Mutating a minibinder against a universal stress protein

The target was a universal stress protein family member from Syntrophobacteraceae, possibly just one domain of it.

Target sequence: MERIVVTVSDEGMEALGALARGISLARRIGARLYVLSLERPGSRAAGASSRLFSVGDEVAERMQMLIEGARADGVSVDIHISEGSYEEALVRFCREYRVTLWIVGIPDKHRRDHHEALMRIHKIRARLGCAVEIVHPKRTMGPTEED

The starting design was a helical minibinder of 94 residues: MTEGEVLAELRRELGELGEIEARLKAYAERFRDDPEEARRIESLLGLSAFGQERHREFIERLVRSRSVRRGERRVRFFRRFLRKLRRAAARFRR

Here is the predicted structure of the unmutated complex.
């Protein structure tokens, strides 16, 4: 059985695409879906909750809608929250849960952090024993329009 | 519920979502000179559009899948979503 992990971290719009892709695939092939929320250092120190549980956050609401919809469709979705090093948390998670596929979104190619995100994914991929799928953003994506 | 009843309810919910969207667009025009409120309304419009797309996709799948039980869960899920969106939109009514 395939066990898919979708990572959610700093940039919500990238994570939305990755989550939608992960749900679509899990529905088609009967995979188990994990959503791993990787908290920024300091976010919780400010009293902020996980991005997935932030009340009134548009991205959080869209993610919750996707997750609840997937569960209504019969997709097994488990949510995990982790703090600390992004790379170490993900490697540990993939080993512990025997993940077979990691799905991750990257920032738009025009963003300053695009290259860093790719390098981070490449570094982590070298330490994983599973497949990795990178989800690219859509060119005209905005808050009011989503495919 | 029967398959036909589920489908009718899902289509009714889609219509309700369209009504909320129309209301939000009117609010966006009313508050266009208030950047904070305009941004909040734009966020709700995005959520509404996103919800409509997911709702249509599910209706298409239901027509193919014929699963009454999954349809009933979706009816309840979308009803909860509509309630949240309607409550959020209500603060702009005044």
């Amino acid at each position: 059985m395939e066990r898919i992990v979708v990572t959610v971290s700093d940039e919500g719009m990238e994570a939305l695409g990755a989550l939608a892709r992960g749900i679509s695939l899990a529905r088609r092939i009967g995979a188990r879906l994990y959503v791993l929320s990787l908290e920024r250092p300091g976010s919780r120190a400010a009293g902020a909750s996980s991005r997935l549980f932030s009340v009134g956050d548009e991205v959080a609401e869209r993610m919750q809608m996707l997750i609840e919809g997937a569960r209504a469709d019969g997709v097994s979705v488990d949510i995990h929250i982790s703090e600390g090093s992004y790379e170490e948390a993900l490697v540990r998670f993939c080993r512990e849960y025997r993940v077979t596929l990691w799905i991750v979104g990257i920032p738009d190619k025009h963003r300053r952090d695009h290259h860093e995100a790719l390098m981070r994914i490449h570094k982590i991929r070298a330490r994983l024993g599973c497949a990795v799928e990178i989800v690219h953003p859509k060119r005209t994506m905005g808050p009011t329009e989503e495919d | 519920m029967t398959e036909g009843e589920v489908l009718a309810e899902l289509r009714r919910e889609l219509g309700e979502l369209g009504e909320i969207e129309a209301r939000l667009k009117a609010y966006a025009e009313r508050f266009r000179d208030d950047p904070e409120e305009a941004r909040r309304i734009e966020s709700l419009l995005g959520l509404s559009a996103f919800g409509q797309e997911r709702h249509r996709e599910f209706i298409e799948r239901l027509v193919r899948s014929r699963s009454v039980r999954r349809g009933e869960r979706r009816v309840r899920f979308f009803r909860r979503f509509l309630r949240k969106l309607r409550r959020a939109a209500a603060r702009f009514r005044r």

The site was mainly the target's helical stretch from Glu58 to Asp73, with Arg27 nearby, and the binder met it with its second and third helices. All structures and binding outcomes here were computer predictions, with nothing measured. Mutations always refer to the binder, and the starting design was the initial running best.

The first mutant was p.Glu53Asn + p.Arg74Pro + p.Phe81Tyr + p.Lys84Leu. Glu53 had grazed the target's Glu146, Arg74 and Lys84 had formed salt bridges with its Asp73 and Glu61, and Phe81 had rested on its Met65. The predicted call was reduced binding. No reliable pose emerged. Proline inside a helix and the lost charge pairs were both plausible causes.

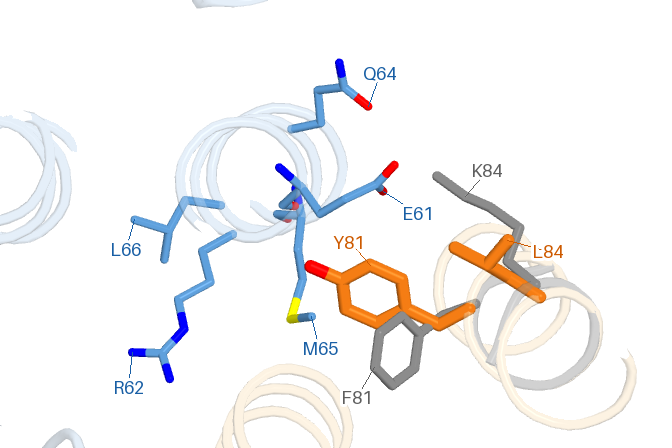
Overlay of p.Lys84Leu + p.Phe81Tyr near target Glu61 and Met65, with old side chains gray, new ones orange and target residues blue. Each close-up shows one of several predicted models, with close polar atoms joined by dashes; the discussion ignores those that don't recur across predictions.

Next, p.Leu47Phe replaced a leucine lying against target Glu61. This mutant was expected to bind less avidly than the running best. Its placement was uncertain, perhaps because a rigid ring fitted poorly where the smaller leucine had sat.

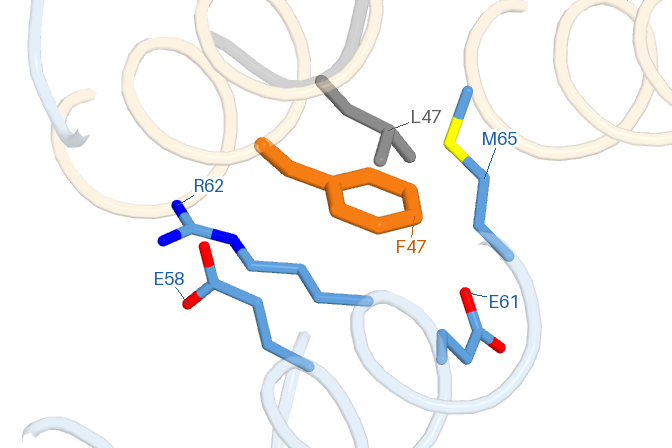
The p.Leu47Phe mutation beside target Glu58, Glu61, Arg62 and Met65.

With p.Ala49Tyr, the change fell on a second-helix residue that had no steady target contact. Relative to the running best, predicted binding deteriorated. The complex could not be modelled convincingly, and the contacts offered no explanation.

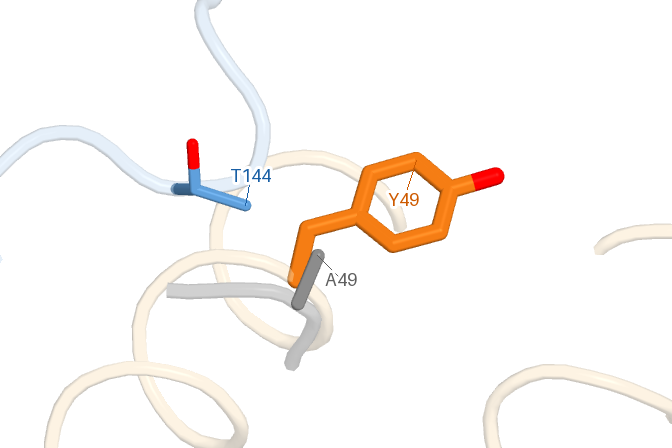
The p.Ala49Tyr mutation with target Thr144.

In p.Leu47Phe + p.Arg54Val + p.Arg61Phe, the old residues had touched the target's Glu61, Met65, and Arg27 and Asp73, respectively. The prediction was weaker binding, with no dependable pose. The Asp73 salt bridge could no longer form, but p.Leu47Phe had already scored poorly alone, so the other mutations could not be judged.

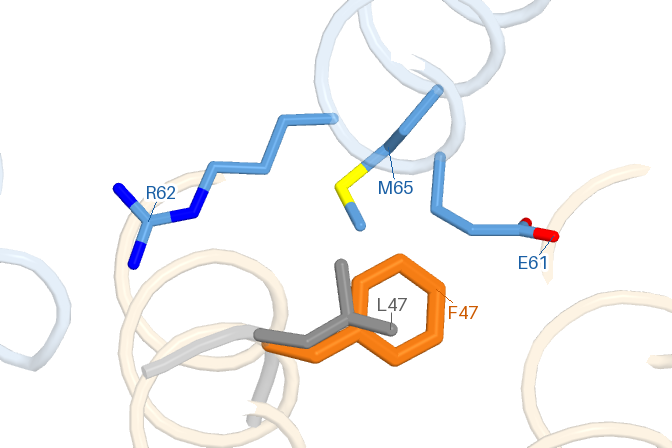
Overlay of p.Leu47Phe near target Glu61, Arg62 and Met65.

Then came p.Ser43Asn + p.Arg73Tyr + p.Phe77Lys + p.Lys84Tyr. On the target, Ser43 had hydrogen-bonded to Glu58, Arg73 had touched Ala72, Phe77 had covered Met65 and Glu68, and Lys84 had paired with Glu61. The mutant was predicted to bind less tightly than the running best. Its pose was unresolved; putting a charge against methionine may have contributed.

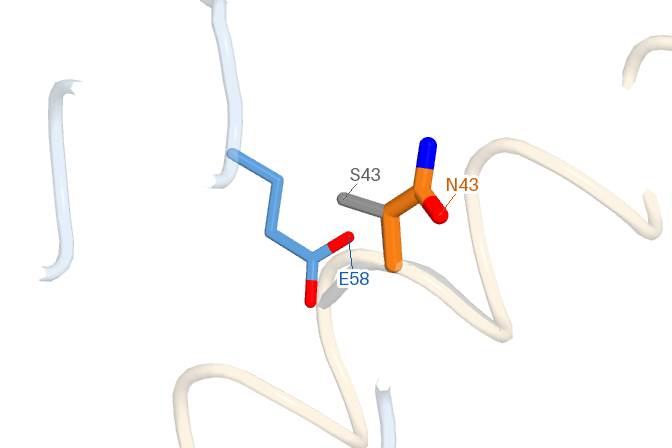
Overlay of p.Ser43Asn beside target Glu58.

The mutation p.Gly51Ala added a methyl group where glycine had only brushed target Met65. Computed binding improved, and this became the running best. Ala51 packed against Met65 and the pose shifted. Binder Phe58 reached target Ala72, binder Arg73 paired with target Glu68 while nearing the like-charged Arg71, and binder Arg74 lost its packing on target Gly69 and Ala72. The methyl probably filled a small gap, and alanine also favors a helix more than glycine does.

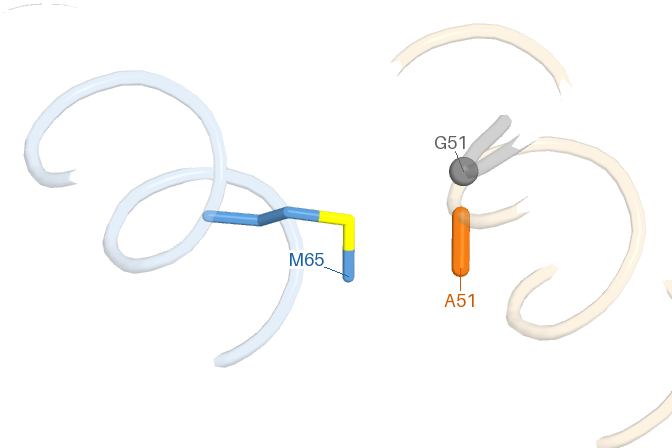
The p.Gly51Ala mutation beside target Met65.

On that background came p.Phe50Tyr + p.Arg61Ile + p.Arg70Glu. Phe50 had sat against the target's Arg62, Met65 and Leu66, Arg61 had paired with its Asp73, and Arg70 had hydrogen-bonded to the backbone of its Ala72 and Asp73. The predicted call was much weaker binding, without a trustworthy pose. Trading both arginines for a hydrocarbon and an acid probably suited the negative Asp73 poorly.

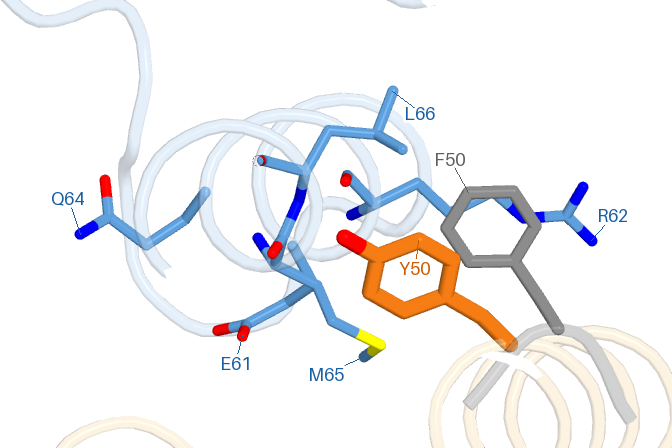
Overlay of p.Phe50Tyr near target Arg62, Met65 and Leu66.

The single mutation p.Phe77Glu replaced a ring lying across target Gln64, Met65 and Glu68. This binder was expected to be far less avid than the running best. No credible pose was found. Glutamate likely gave up the nonpolar cover over Met65 while bringing a negative charge toward Glu68.

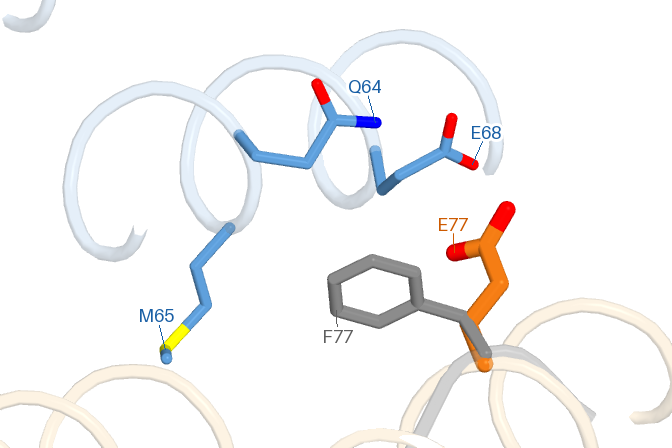
Overlay of p.Phe77Glu near target Gln64, Met65 and Glu68.

In p.Phe50Trp + p.Arg61Lys + p.Arg73His, Phe50 had occupied the target's patch around Met65, while Arg61 and Arg73 had made salt bridges to its Asp73 and Glu68. Predicted binding deteriorated sharply, and the placement was uncertain. Tryptophan may have been too bulky, though lysine's shorter reach and histidine's mostly absent charge could also have mattered.

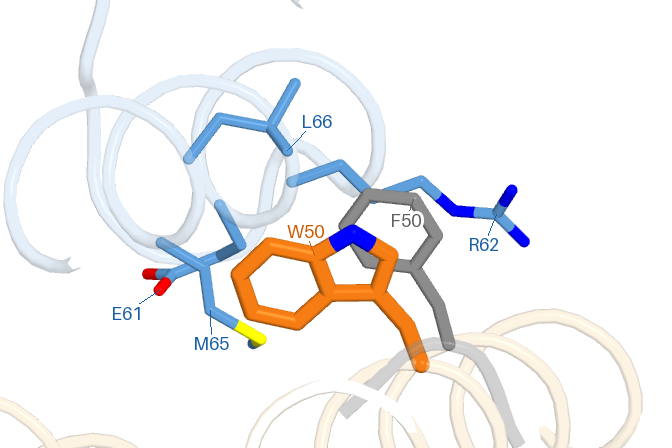
Overlay of p.Phe50Trp near target Arg62, Met65 and Leu66.

The mutation p.Arg74Ser shortened a side chain that by then only skimmed target Met65, Glu68 and Gly69. The prediction was essentially no effect on binding, so it was not kept. The pose shifted and serine just grazed target Ala72, suggesting that the arginine had been contributing little.

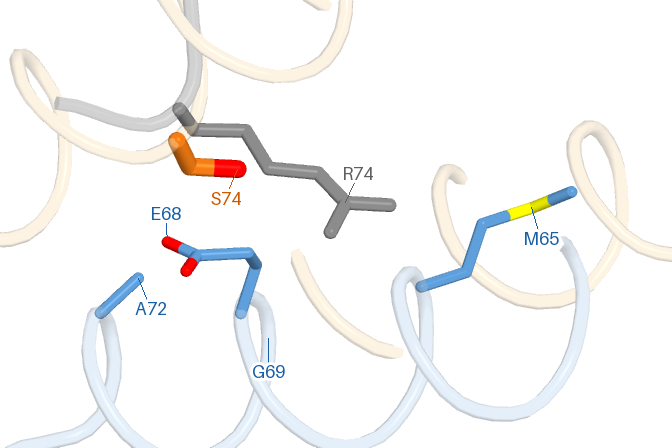
The p.Arg74Ser mutation with target Met65, Glu68, Gly69 and Ala72.

Next was p.Phe50Glu + p.Arg70Tyr + p.Arg74Asn + p.Phe77Asn. Both phenylalanines had covered target Met65, Arg70 had held the target backbone at Ala72 and Asp73, and Arg74 had made only glancing contacts. The mutant was expected to bind far more weakly than the running best. It had no reliable pose, plausibly because polar groups replaced both rings on the hydrophobic patch.

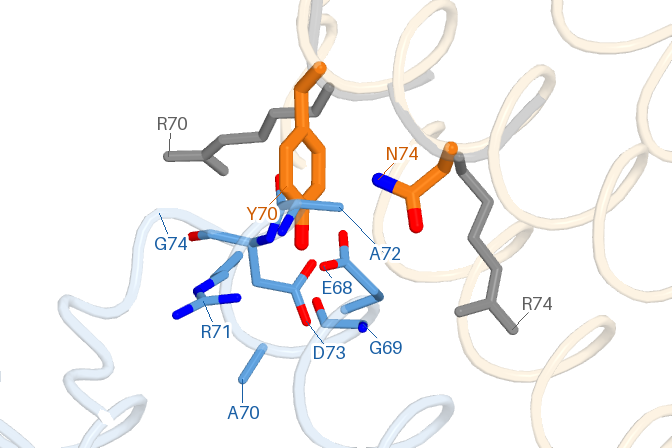
Overlay of p.Arg70Tyr + p.Arg74Asn near target Gly69, Ala72 and Asp73.

With p.Ser43Arg + p.Leu47Asn + p.Arg61Gln + p.Arg70Lys, the changes spanned the site: Ser43 and Leu47 had met the target's Glu58 and Glu61, and both arginines its Asp73. Modelled binding declined, and no pose was convincing. Glutamine could not keep the salt bridge and asparagine offered less nonpolar surface than leucine, but neither effect was isolated.

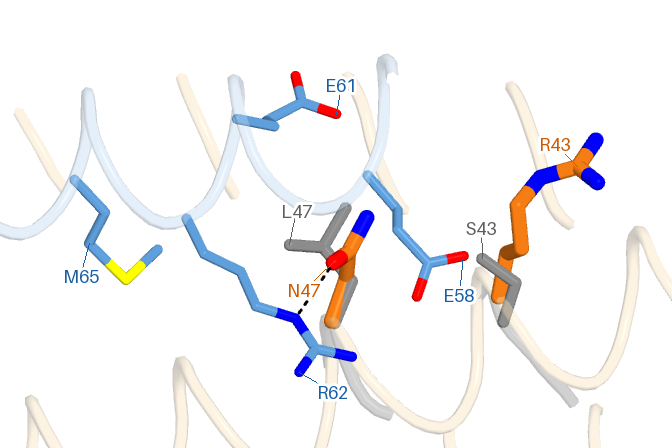
The mutations p.Leu47Asn + p.Ser43Arg near target Glu58 and Glu61.

In p.Ser43His + p.Phe50Val + p.Phe58Val + p.Arg73Trp, the old residues had contacted the target's Glu58, its Met65 patch, its Ala72, and its Glu68, Arg71 and Ala72, respectively. The predicted call was greatly reduced binding, with the pose unresolved. Valine is much shorter than phenylalanine and a poorer helix former, so lost packing was one likely factor.

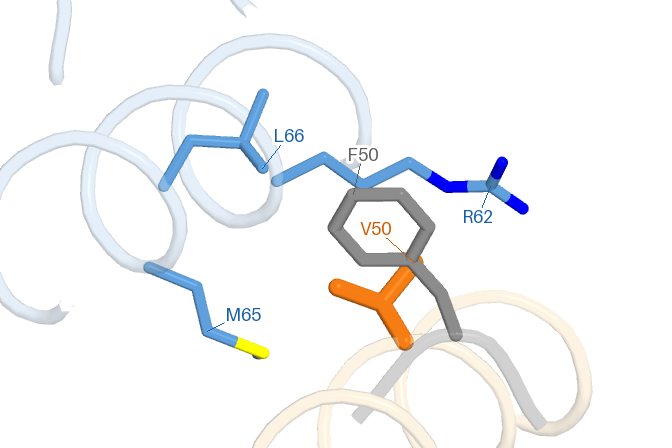
Overlay of p.Phe50Val near target Arg62, Met65 and Leu66.

Then came p.Glu21Arg + p.Arg74Tyr + p.Ala88Arg. Glu21 and Ala88 had no steady target contacts, and Arg74 had only marginal ones. This mutant was expected to bind far more avidly and became the running best. Tyr74 packed on target Gly69 and Ala72, Arg88 formed a salt bridge with target Glu61, and Arg21 stayed out of contact. Those small target residues probably left room for a flat ring, while the longer, positive Arg88 could reach an acid. The credit could not be divided among the mutations.

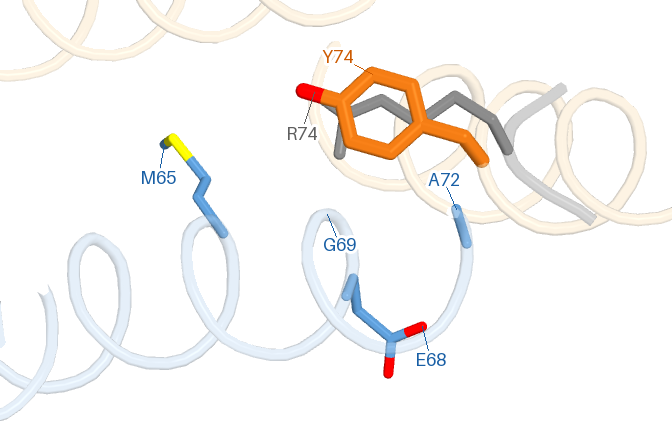
The p.Arg74Tyr mutation with target Gly69 and Ala72.

Built on that design was p.Ala51Ser + p.Arg70Gln + p.Arg73Gln + p.Phe77Arg. Ala51 and Phe77 had packed on target Met65, while Arg70 and Arg73 had engaged target Asp73 and Glu68. Predicted binding fell steeply. In a different pose, Ser51 hydrogen-bonded to target Arg62, Gln70 bonded to the target's Ala72 backbone, and Gln73 lost steady contact. Arg77 paired with target Glu61 and Glu68 and still touched Met65. The new polar contacts apparently did not make up for the original packing and Asp73 contact.

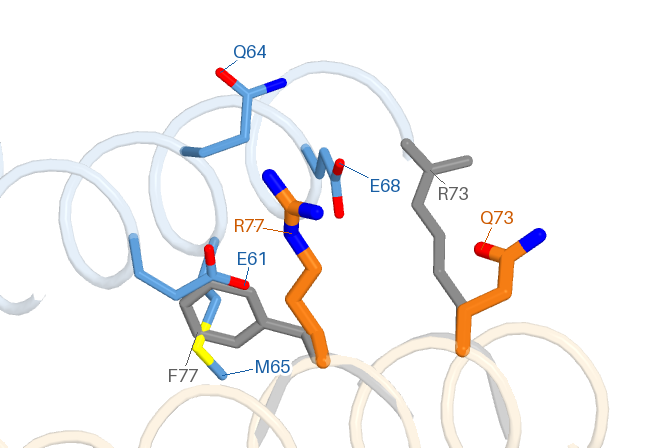
The mutations p.Phe77Arg + p.Arg73Gln near target Glu61, Met65 and Glu68, with the old binder laid onto the new pose.

In p.Glu13Gln + p.Arg23Gln + p.Glu36Asp + p.Arg54Gln, only Arg54 had been touching the target, lightly, at Leu66. The predicted call was enhanced binding, making this the running best. Gln54 packed on target Met65 and Leu66, and the others remained away from the interface. A neutral side chain may have settled against that nonpolar patch more easily than arginine, though the distant mutations could have contributed.

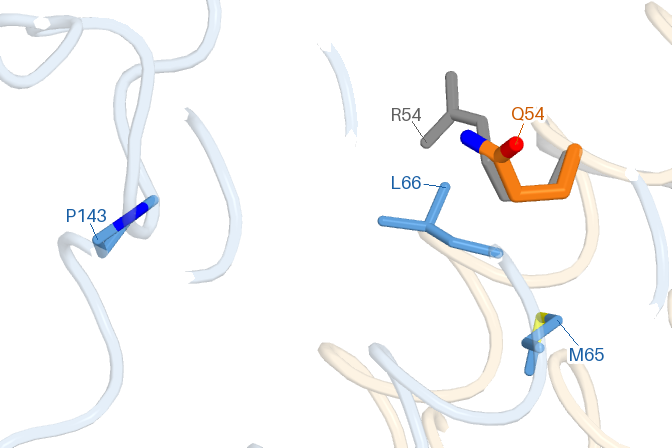
The p.Arg54Gln mutation beside target Met65 and Leu66.

Next was p.Leu47Asp + p.Phe50Met + p.Phe78Leu. Leu47 had lain against the target's Glu61, Phe50 against its Arg62, Met65 and Leu66, and Phe78 had brushed its Met65. The mutant was expected to bind much less avidly than the running best. No dependable pose emerged. Aspartate would probably repel Glu61, and losing the Phe50 ring may have added to the cost.

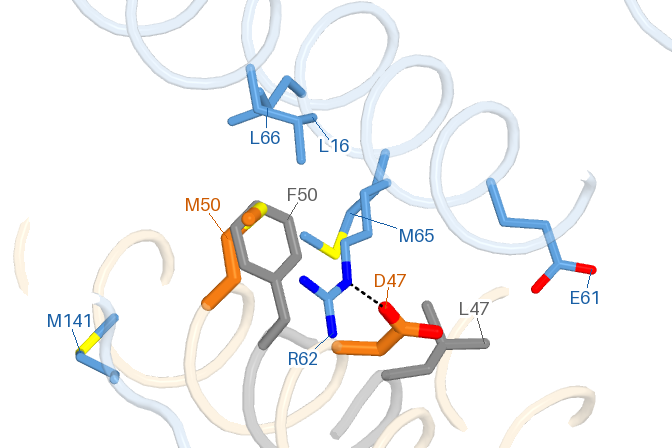
The mutations p.Phe50Met + p.Leu47Asp near target Glu61, Arg62, Met65 and Leu66.

The mutation p.Gly15Ala changed a first-helix residue with no steady target contact. Predicted binding stayed about level with the running best, and it was not kept. Ala15 made no steady contact either, so unlike Ala51 it apparently had no interface gap to fill.

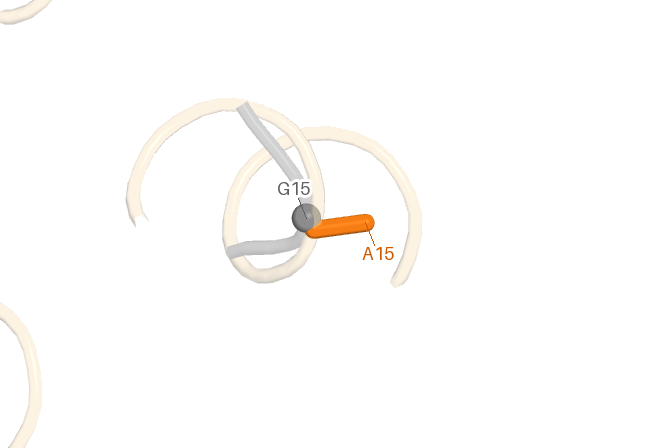
The p.Gly15Ala mutation, with no target residue close enough to draw.

The overall best design carried p.Glu13Gln + p.Glu21Arg + p.Arg23Gln + p.Glu36Asp + p.Gly51Ala + p.Arg54Gln + p.Arg74Tyr + p.Ala88Arg. It was predicted to bind far better than the start, with a confidently modelled interface.

Final sequence: MTEGEVLAELRRQLGELGEIRAQLKAYAERFRDDPDEARRIESLLGLSAFAQEQHREFIERLVRSRSVRRGERYVRFFRRFLRKLRRRAARFRR

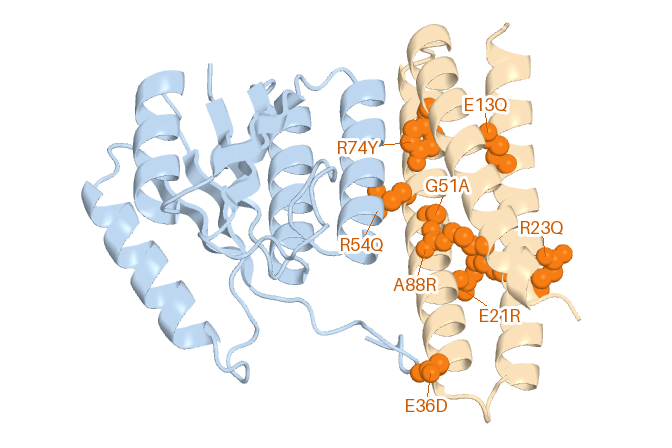
The final complex, target pale blue and binder pale orange, with side chains that differ from the start as orange spheres.

Overall, the predictions favored uncharged, close-fitting cover around the target's Met65 and Leu66. The binder supplied it with Phe50, Phe77 and Phe81, a small Ala51 and a neutral Gln54. Its Tyr74 and Phe58 laid rings over the shallow surface around target Ala72, and its Leu47 rested against target Glu61.

At the edges, the predictions favored positive side chains facing the target's acids: binder Arg61 and Arg70 at target Asp73, and binder Arg88 at target Glu61. Binder Ser43 and the Gly46 backbone provided hydrogen bonds to target Glu58 and Arg62.

The changes to avoid, by these predictions, were an acid at binder position 77, phenylalanine at 47 and, for unclear reasons, tyrosine at 49. Every mutant that replaced binder Phe50, Arg61 or Arg70 also fared worse, but always with other mutations present, so the case for keeping each was less direct than for Leu47 and Phe77.